# Mutating a nanobody against nucleoid-associated protein CEE35_06130

The target is the bacterial nucleoid-associated protein CEE35_06130.

Target sequence: MIPDVSKLLRQFQKIQGEMKKVQEELAKEEVNGSSGGGMVEVTINGKFEVVDVRIEKKLLKGDDAEMLEDLILAAVNSAMSKVQELIKERLGQITGGLQLPGMGIPGLFG

Starting nanobody, numbered sequentially rather than by an antibody scheme: DVQLQESGGGLVQAGGSLRLSCAASGSILSFKKVGWWRQAPGKEREFVARIRNGEPISLADSVKGRFTISIDSAENTLALQMNRLKPEDTAVYYCFADLRDRYWGQGTQVTVSS

Co-folded model of the target and the binder:
């Protein structure tokens, strides 16, 4: 069996095209992380941009900065976990379940 | 002053479908965010779905592929189409809309039997 350079090039171009489509689709998708039953919400898109933060006003009237910080931390981590899973799932569909080095790492598209 | 009213809840067997609607007193397209949260007995409220600035759409992982959120601008309503319902989808479903503040509906019960 002869390695066909043209076949390898076509496969590479196909993968590049599918990656570009995934990047465009992910840029339009968002995840919602939350804590405290929705008292803090963080929205991250598939480009790893934080595009919205919501804090219930009741938290701002209190004298408990540590609780607010804990809720923010939890909401951010919730959103980060969800966006990482979103990207991982989408890359898995392209590779047919084969995990390639670097494809699940934050910042891959930036 | 924004008022939201949900409808379409009820009892359904597992695998079935329901369509929830949320009517708003103001133009639903004027809100920054519109969407749904749910609360099962003894549990914290759980995010379900949202439309932000008309797009993008965000769905909770537990409902992706089964639920669809949409705006019917002609009827001035927000809709949640729920397919392939499971017993764990049993909850009170609340519509919300954000402007300067978040406004909530009164909730509609969805019960999914085994």
């Amino acid at each position: 069996m002869i390695p066909d350079v043209s076949k390898l090039l076509r496969q590479f171009q196909k993968i590049q095209g599918e990656m570009k489509k995934v990047q465009e689709e992910l840029a339009k998708e968002e995840v919602n992380g939350s804590s405290g039953g929705g008292m803090v919400e963080v929205t991250i898109n598939g480009k790893f941009e934080v595009v919205d933060v919501r804090i219930e006003k009741k938290l701002l009237k209190g004298d408990d900065a540590e609780m607010l910080e804990d809720l923010i931390l939890a909401a951010v981590n919730s959103a980060m976990s969800k966006v990482q899973e979103l990207i991982k799932e989408r890359l898995g569909q392209i590779t047919g379940g084969l995990q390639l080095p670097g494809m699940g790492i934050p910042g891959l598209f930036g | 002053d924004v008022q939201l009213q949900e409808s379409g809840g009820g009892l359904v067997q597992a695998g079935g479908s329901l369509r929830l609607s949320c009517a708003a007193s103001g133009s639903i397209l004027s809100f920054k965010k519109v969407g749904w949260w749910r609360q099962a007995p003894g549990k914290e409220r759980e995010f379900v779905a949202r439309i932000r600035n008309g797009e993008p759409i965000s769905l909770a992982d537990s409902v992706k592929g089964r639920f669809t959120i949409s705006i019917d601008s002609a009827e001035n309503t927000l809709a949640l189409q729920m397919n392939r319902l499971k017993p764990e989808d049993t909850a009170v479903y609340y519509c919300f809309a954000d402007l300067r503040d978040r406004y909530w509906g009164q909730g509609t019960q969805v019960t999914v039997s085994s």

Every structure and binding outcome here comes from computation, not from experiment.

## Arg52Lys and Asp101Phe

In the predictions, Arg52Lys in CDR2 with Asp101Phe in CDR3 appears to compromise binding severely. In the starting design, Arg52 forms a salt bridge with target Glu30 and rests against target Val51 and Asp52, while Asp101 pairs with target Lys57. The variant cannot be placed reliably, and neither mutation can be blamed alone.

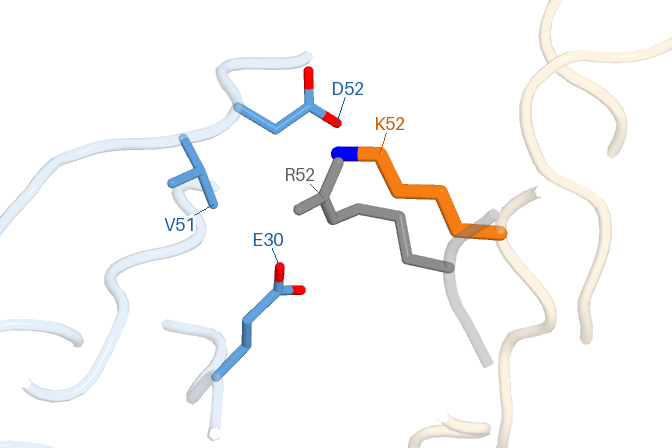
Arg52Lys beside target Glu30, Val51 and Asp52, with the old side chain gray, the new one orange and target residues blue. In every panel, a dashed line is a polar contact in that particular model; only those that persist from model to model count as bonds in the text.

## Pro56Asn and Arg102Trp

Grafting Pro56Asn and Arg102Trp onto the working design, still the starting sequence, greatly loosens its predicted grip. Pro56 in CDR2 lies against target Glu30, and Arg102 in CDR3 pairs with target Glu41 while lying along the like-charged target Arg54. Tryptophan cannot supply that salt bridge, a plausible cost, though the variant's pose is too uncertain to tell.

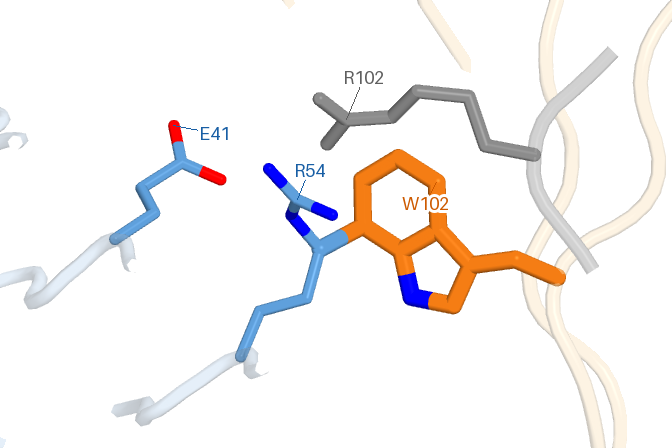
Arg102Trp with target Glu41 and Arg54.

## Lys33Ser and Arg100Ser

Compared with the working design, the variant with Lys33Ser and Arg100Ser is predicted to bind about equally well. In CDR1, serine gives up Lys33's salt bridge to target Asp52, while CDR3 position 100 only grazes target Lys57 either way. Added packing by binder Arg50 and Asp101 may compensate. Neither mutation is kept.

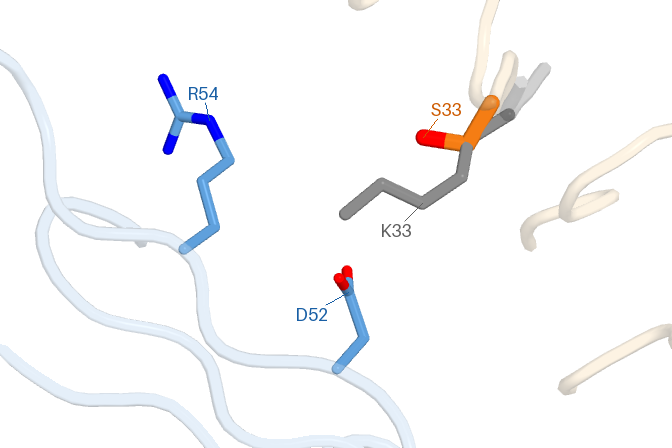
Lys33Ser with target Asp52 and Arg54.

## Asp98Gly

Judged against the working design, the Asp98Gly variant's modelled hold is far looser. Asp98 in CDR3 only brushes target Arg54, so its contacts do not explain why no dependable pose emerges. Glycine may make the loop too flexible.

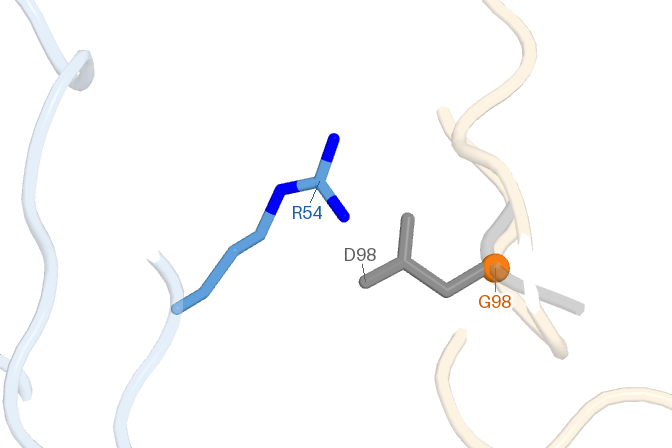
Asp98Gly overlaid on the earlier pose, with target Arg54.

## Arg100Trp and Arg102Tyr

By computation, Arg100Trp with Arg102Tyr appears to weaken binding sharply. CDR3 trades two positive charges for aromatic rings, and the nanobody has no convincing placement. Arg100 hardly reaches target Lys57, so I suspect the loss of Arg102's bridge to target Glu41, though this pair cannot establish that.

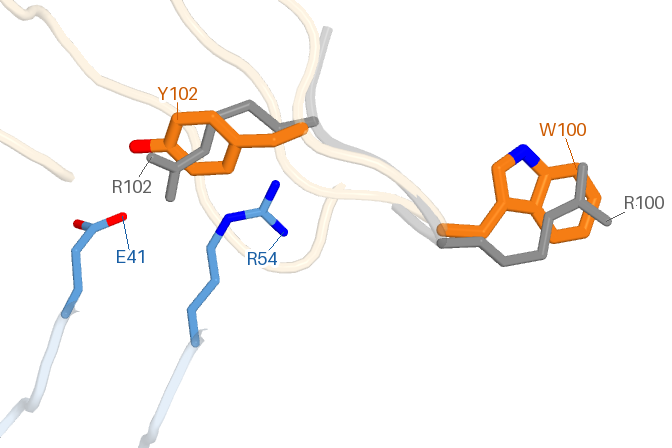
Arg102Tyr and Arg100Trp overlaid on the earlier pose, with target Glu41 and Arg54.

## Lys33Arg and Arg100Gln

Adding Lys33Arg and Arg100Gln to the working design improves its predicted grip, and both are carried forward. Arg33 keeps the salt bridge to target Asp52, adds a hydrogen bond to the backbone of target Val53, and lies against target Arg54 despite their like charges. Nearby, binder Asp98 now pairs with that arginine, and binder Asp101 packs against target Lys57.

Gln100 stays peripheral. Arginine's broad guanidinium group, able to reach several partners at once, is the likelier source of the gain, but it is not tested alone.

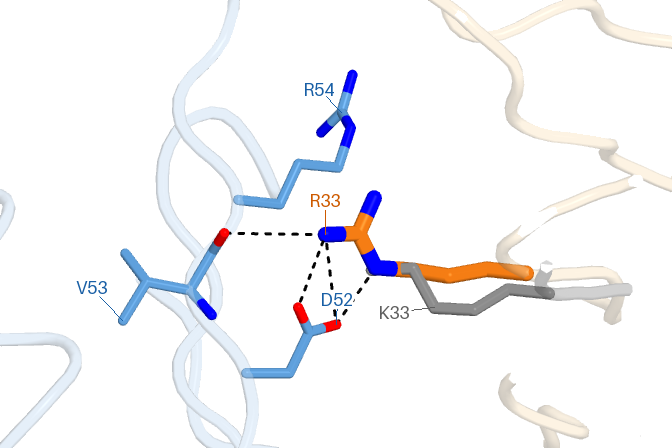
Lys33Arg with target Asp52, Val53 and Arg54.

## Arg52Tyr

The Arg52Tyr variant is set against the new working design, and its computed binding is far worse. No trustworthy pose remains. A neutral ring cannot reproduce arginine's salt bridge to target Glu30, and it may fit poorly against target Val51 and Asp52.

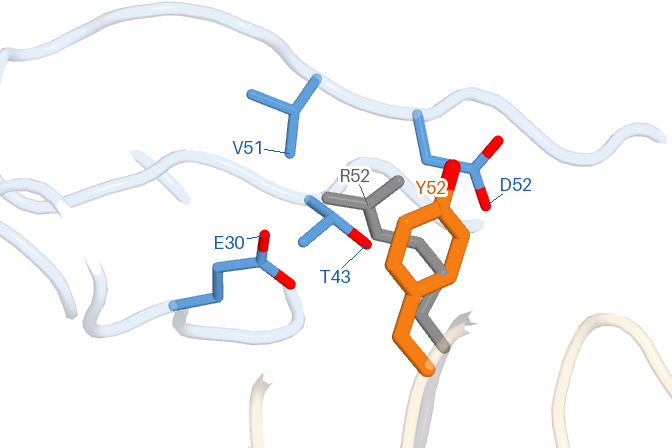
Arg52Tyr with target Glu30, Thr43, Val51 and Asp52.

## Pro56Asn

Relative to the working design, the Pro56Asn variant's predicted hold is firmer, and the mutation is kept. Asparagine rests on target Glu30 just as proline does, so the contacts offer no explanation; perhaps CDR2 benefits from losing proline's backbone constraint. This points to Arg102Trp as the liability in the earlier pairing, although the background differs.

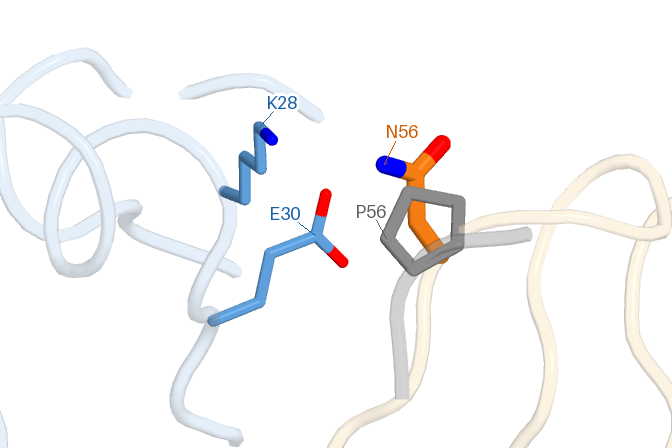
Pro56Asn with target Lys28 and Glu30.

## Arg50Asp and Arg102Gln

As modelled, Arg50Asp with Arg102Gln appears to damage binding badly. Arg50 in CDR2 hydrogen-bonds to target Asn32 and Thr43. Aspartate is much shorter and brings negative charge toward target Glu30, while Gln102 cannot form a salt bridge with target Glu41. Either could explain why the variant lacks a reliable pose.

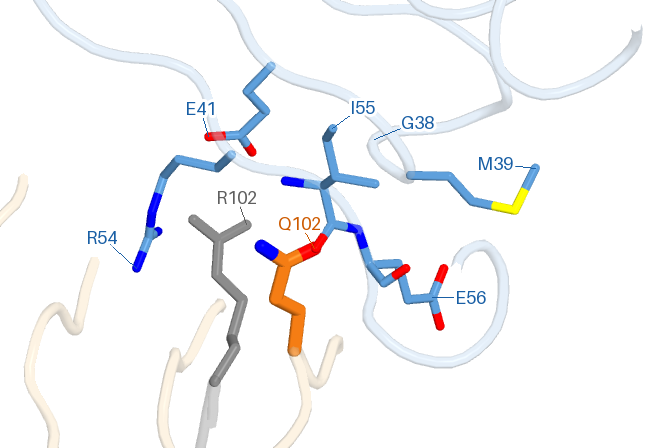
Arg102Gln with target residues including Glu41, Arg54 and Glu56.

## Arg33Lys and Arg52His

Introducing Arg33Lys and Arg52His loosens the working design's computed grip. Lys33 retains the bridge to target Asp52 but loses target Val53 and Arg54. His52 meets target Glu30 with a hydrogen bond in place of a salt bridge, and no longer packs against target Val51 and Asp52. New backbone hydrogen bonds involving binder Ile57 and Ser58 apparently cannot cover the losses.

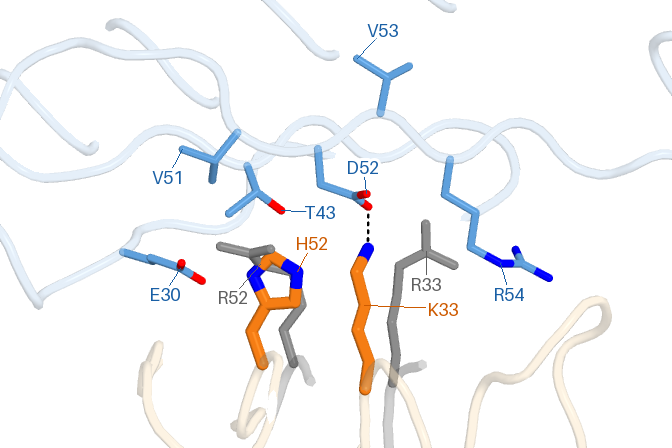
Arg52His and Arg33Lys with target residues including Glu30, Asp52 and Val53.

## Asp98Phe and Arg102Glu

Weighed against the working design, the variant with Asp98Phe and Arg102Glu is predicted to bind far worse. Its placement is uncertain, but it removes the charges behind both Asp98's bridge to target Arg54 and Arg102's to target Glu41. Glu102 might also repel that glutamate.

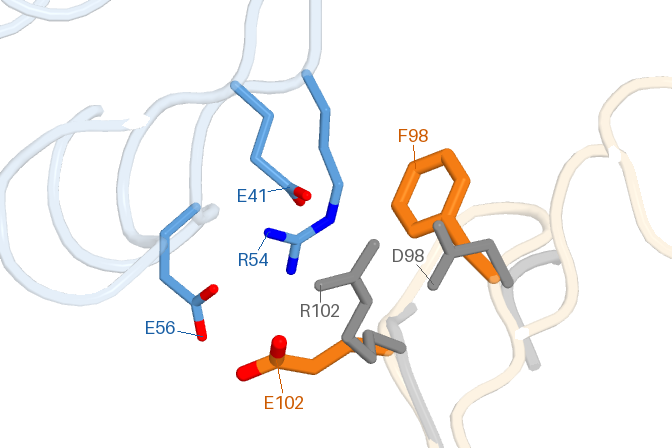
Arg102Glu and Asp98Phe overlaid on the earlier pose, with target Glu41, Arg54 and Glu56.

## Asp101Leu and Arg102Asn

With Asp101Leu and Arg102Asn, the expected hold is much looser than the working design's. These CDR3 neighbours ordinarily pair with target Lys57 and Glu41, respectively. Neutral replacements can sustain neither salt bridge, which may be why no credible complex emerges.

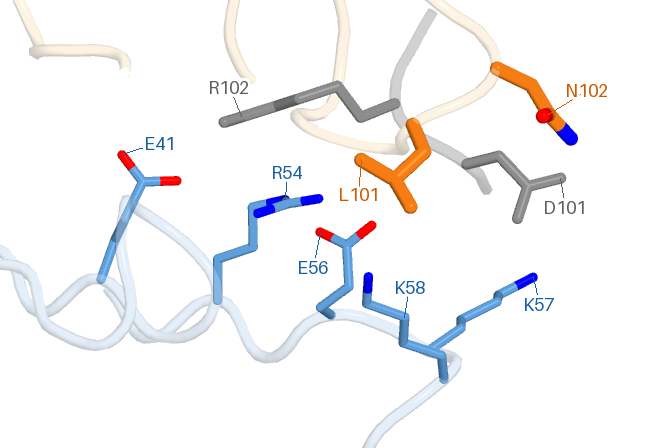
Arg102Asn and Asp101Leu overlaid on the earlier pose, with target residues including Glu41, Arg54 and Lys57.

## Asn56His and Ser58Ala

In the predictions, Asn56His with Ser58Ala appears to boost binding, and both join the working design. Both CDR2 positions still lean on target Glu30, and Ala58 also touches target Val31, although binder Arg50 loses its hydrogen bond to target Asn32. A small nonpolar side chain may sit more comfortably here than serine's hydroxyl, but the credit belongs to the pair.

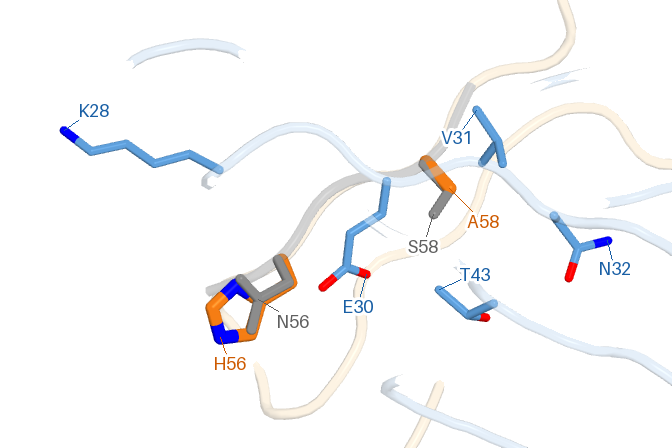
Ser58Ala and Asn56His with target residues including Glu30, Val31 and Asn32.

## Arg33Glu and His56Asn

Grafting Arg33Glu and His56Asn onto the working design weakens its modelled grip. Glu33 forfeits arginine's contacts and puts a negative charge beside target Asp52, which binder Arg52 also stops touching. Asn56 gains a hydrogen bond to the backbone of target Lys28, so the charge reversal seems the likelier cause.

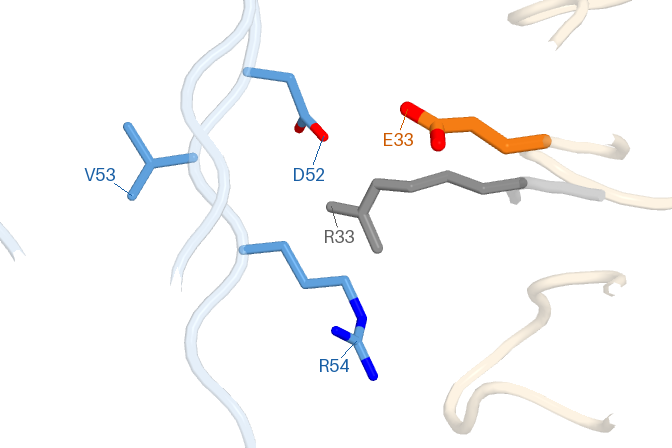
Arg33Glu with target Asp52, Val53 and Arg54.

## Arg102Tyr

The Arg102Tyr variant is compared with the working design, and its predicted binding is far worse. Tyrosine lies against target Arg54, Glu56 and Lys57 and hydrogen-bonds to the backbone of target Ile55, but the bridge to target Glu41 is gone. That charge pair probably matters more than the added packing, consistent with every earlier replacement of Arg102.

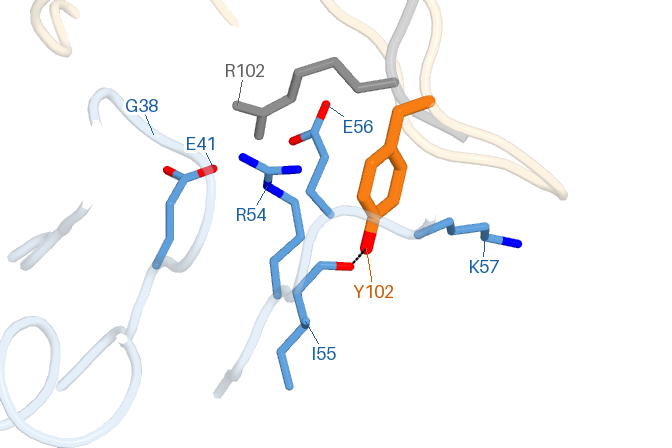
Arg102Tyr with target residues including Glu41, Arg54, Ile55 and Lys57.

## Asp101Gln

Judged against the working design, the Asp101Gln variant's computed hold is neither clearly firmer nor looser. By now Asp101 merely rests against target Lys57, without a salt bridge, and glutamine makes no lasting contact. The contact looks dispensable, and the working design keeps its aspartate.

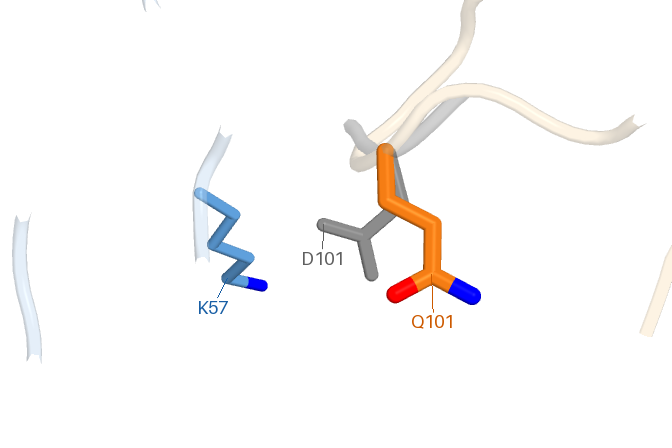
Asp101Gln with target Lys57.

## Ile57Val and Asp98Arg

By computation, Ile57Val with Asp98Arg appears to compromise binding heavily. Ile57 in CDR2 scarcely meets target Glu30, whereas Asp98 pairs with target Arg54. Turning that attraction into repulsion is the natural suspect, though the pose is unresolved and the mutations are not separated.

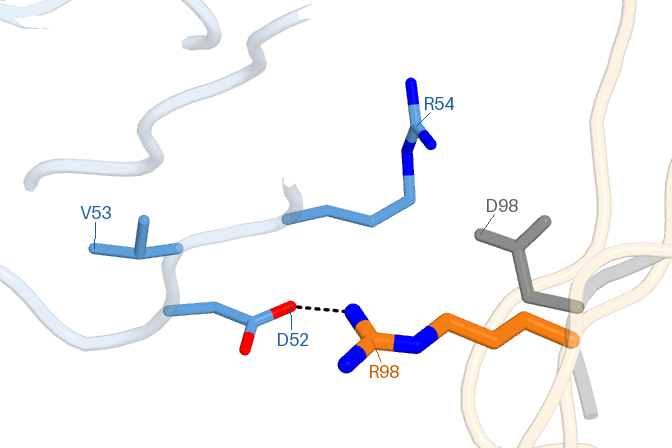
Asp98Arg with target Asp52, Val53 and Arg54.

## Arg33Tyr and Arg102Gln

Putting Arg33Tyr and Arg102Gln into the working design greatly loosens its predicted grip. Target Asp52 and Glu41 each lose a positive partner. Weakening the CDR1 and CDR3 attachments together could explain why the variant finds no well-defined position.

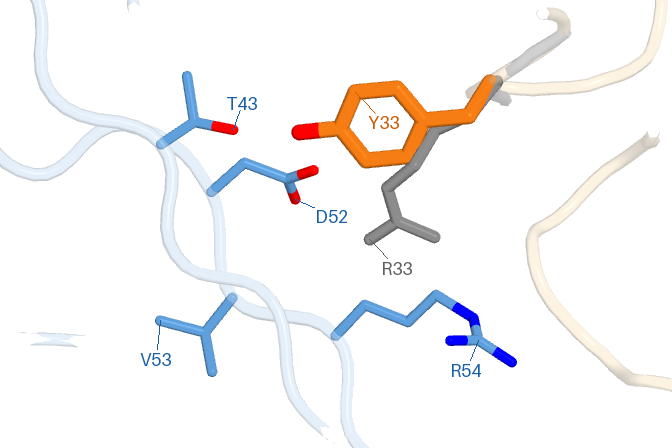
Arg33Tyr overlaid on the earlier pose, with target Thr43, Asp52, Val53 and Arg54.

## Lys32Asn and Arg52Lys

Set against the working design, the variant with Lys32Asn and Arg52Lys is predicted to bind worse. In CDR1, asparagine drops Lys32's salt bridge to target Asp52. Binder Lys52 pairs with that aspartate and hydrogen-bonds to the backbone of target Val51, but abandons target Glu30, as does binder His56. The rearrangement seems to leave CDR2 less well anchored, though either mutation could contribute.

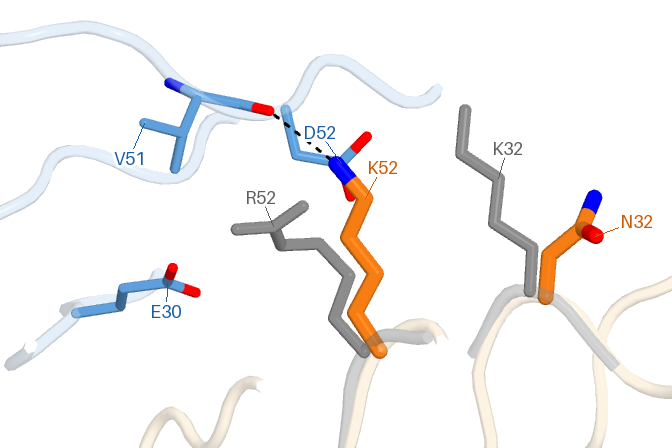
Arg52Lys and Lys32Asn with target Glu30, Val51 and Asp52.

## The final design

The best design carries Lys33Arg, Pro56His, Ser58Ala and Arg100Gln. It is predicted to bind far better than the starting nanobody, with a confidently modelled interface.

Final sequence: DVQLQESGGGLVQAGGSLRLSCAASGSILSFKRVGWWRQAPGKEREFVARIRNGEHIALADSVKGRFTISIDSAENTLALQMNRLKPEDTAVYYCFADLQDRYWGQGTQVTVSS

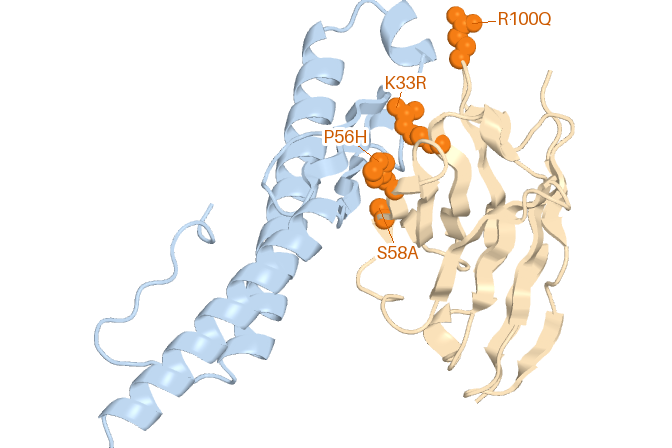
The final complex, with the target pale blue, the binder pale orange and side chains that differ from the start as orange spheres.

## What this target wants from a binder

The predictions favor long, positive side chains reaching the acidic residues on the target's strands. Binder Arg50 and Arg52 pair with target Glu30, binder Lys32 and Arg33 with target Asp52, and binder Arg102 with target Glu41. Binder Asp98 supplies the opposite charge for target Arg54. Single mutations support Arg52, Asp98 and Arg102 most directly; the case for the others rests on contacts and paired changes.

Around these charges, framework Trp37 covers target Gly37, Gly38 and Glu41, and framework Phe47 meets target Asn32, though neither is varied. In CDR2, the models prefer asparagine to proline at 56, and favor His56 together with a small Ala58 still more. Binder positions 100 and 101 appear to tolerate neutral polar residues.

The predictions argue against reversing the paired charges, putting glycine at 98, or exchanging the interface arginines for aromatic or shorter side chains, even when the replacement offers extra packing.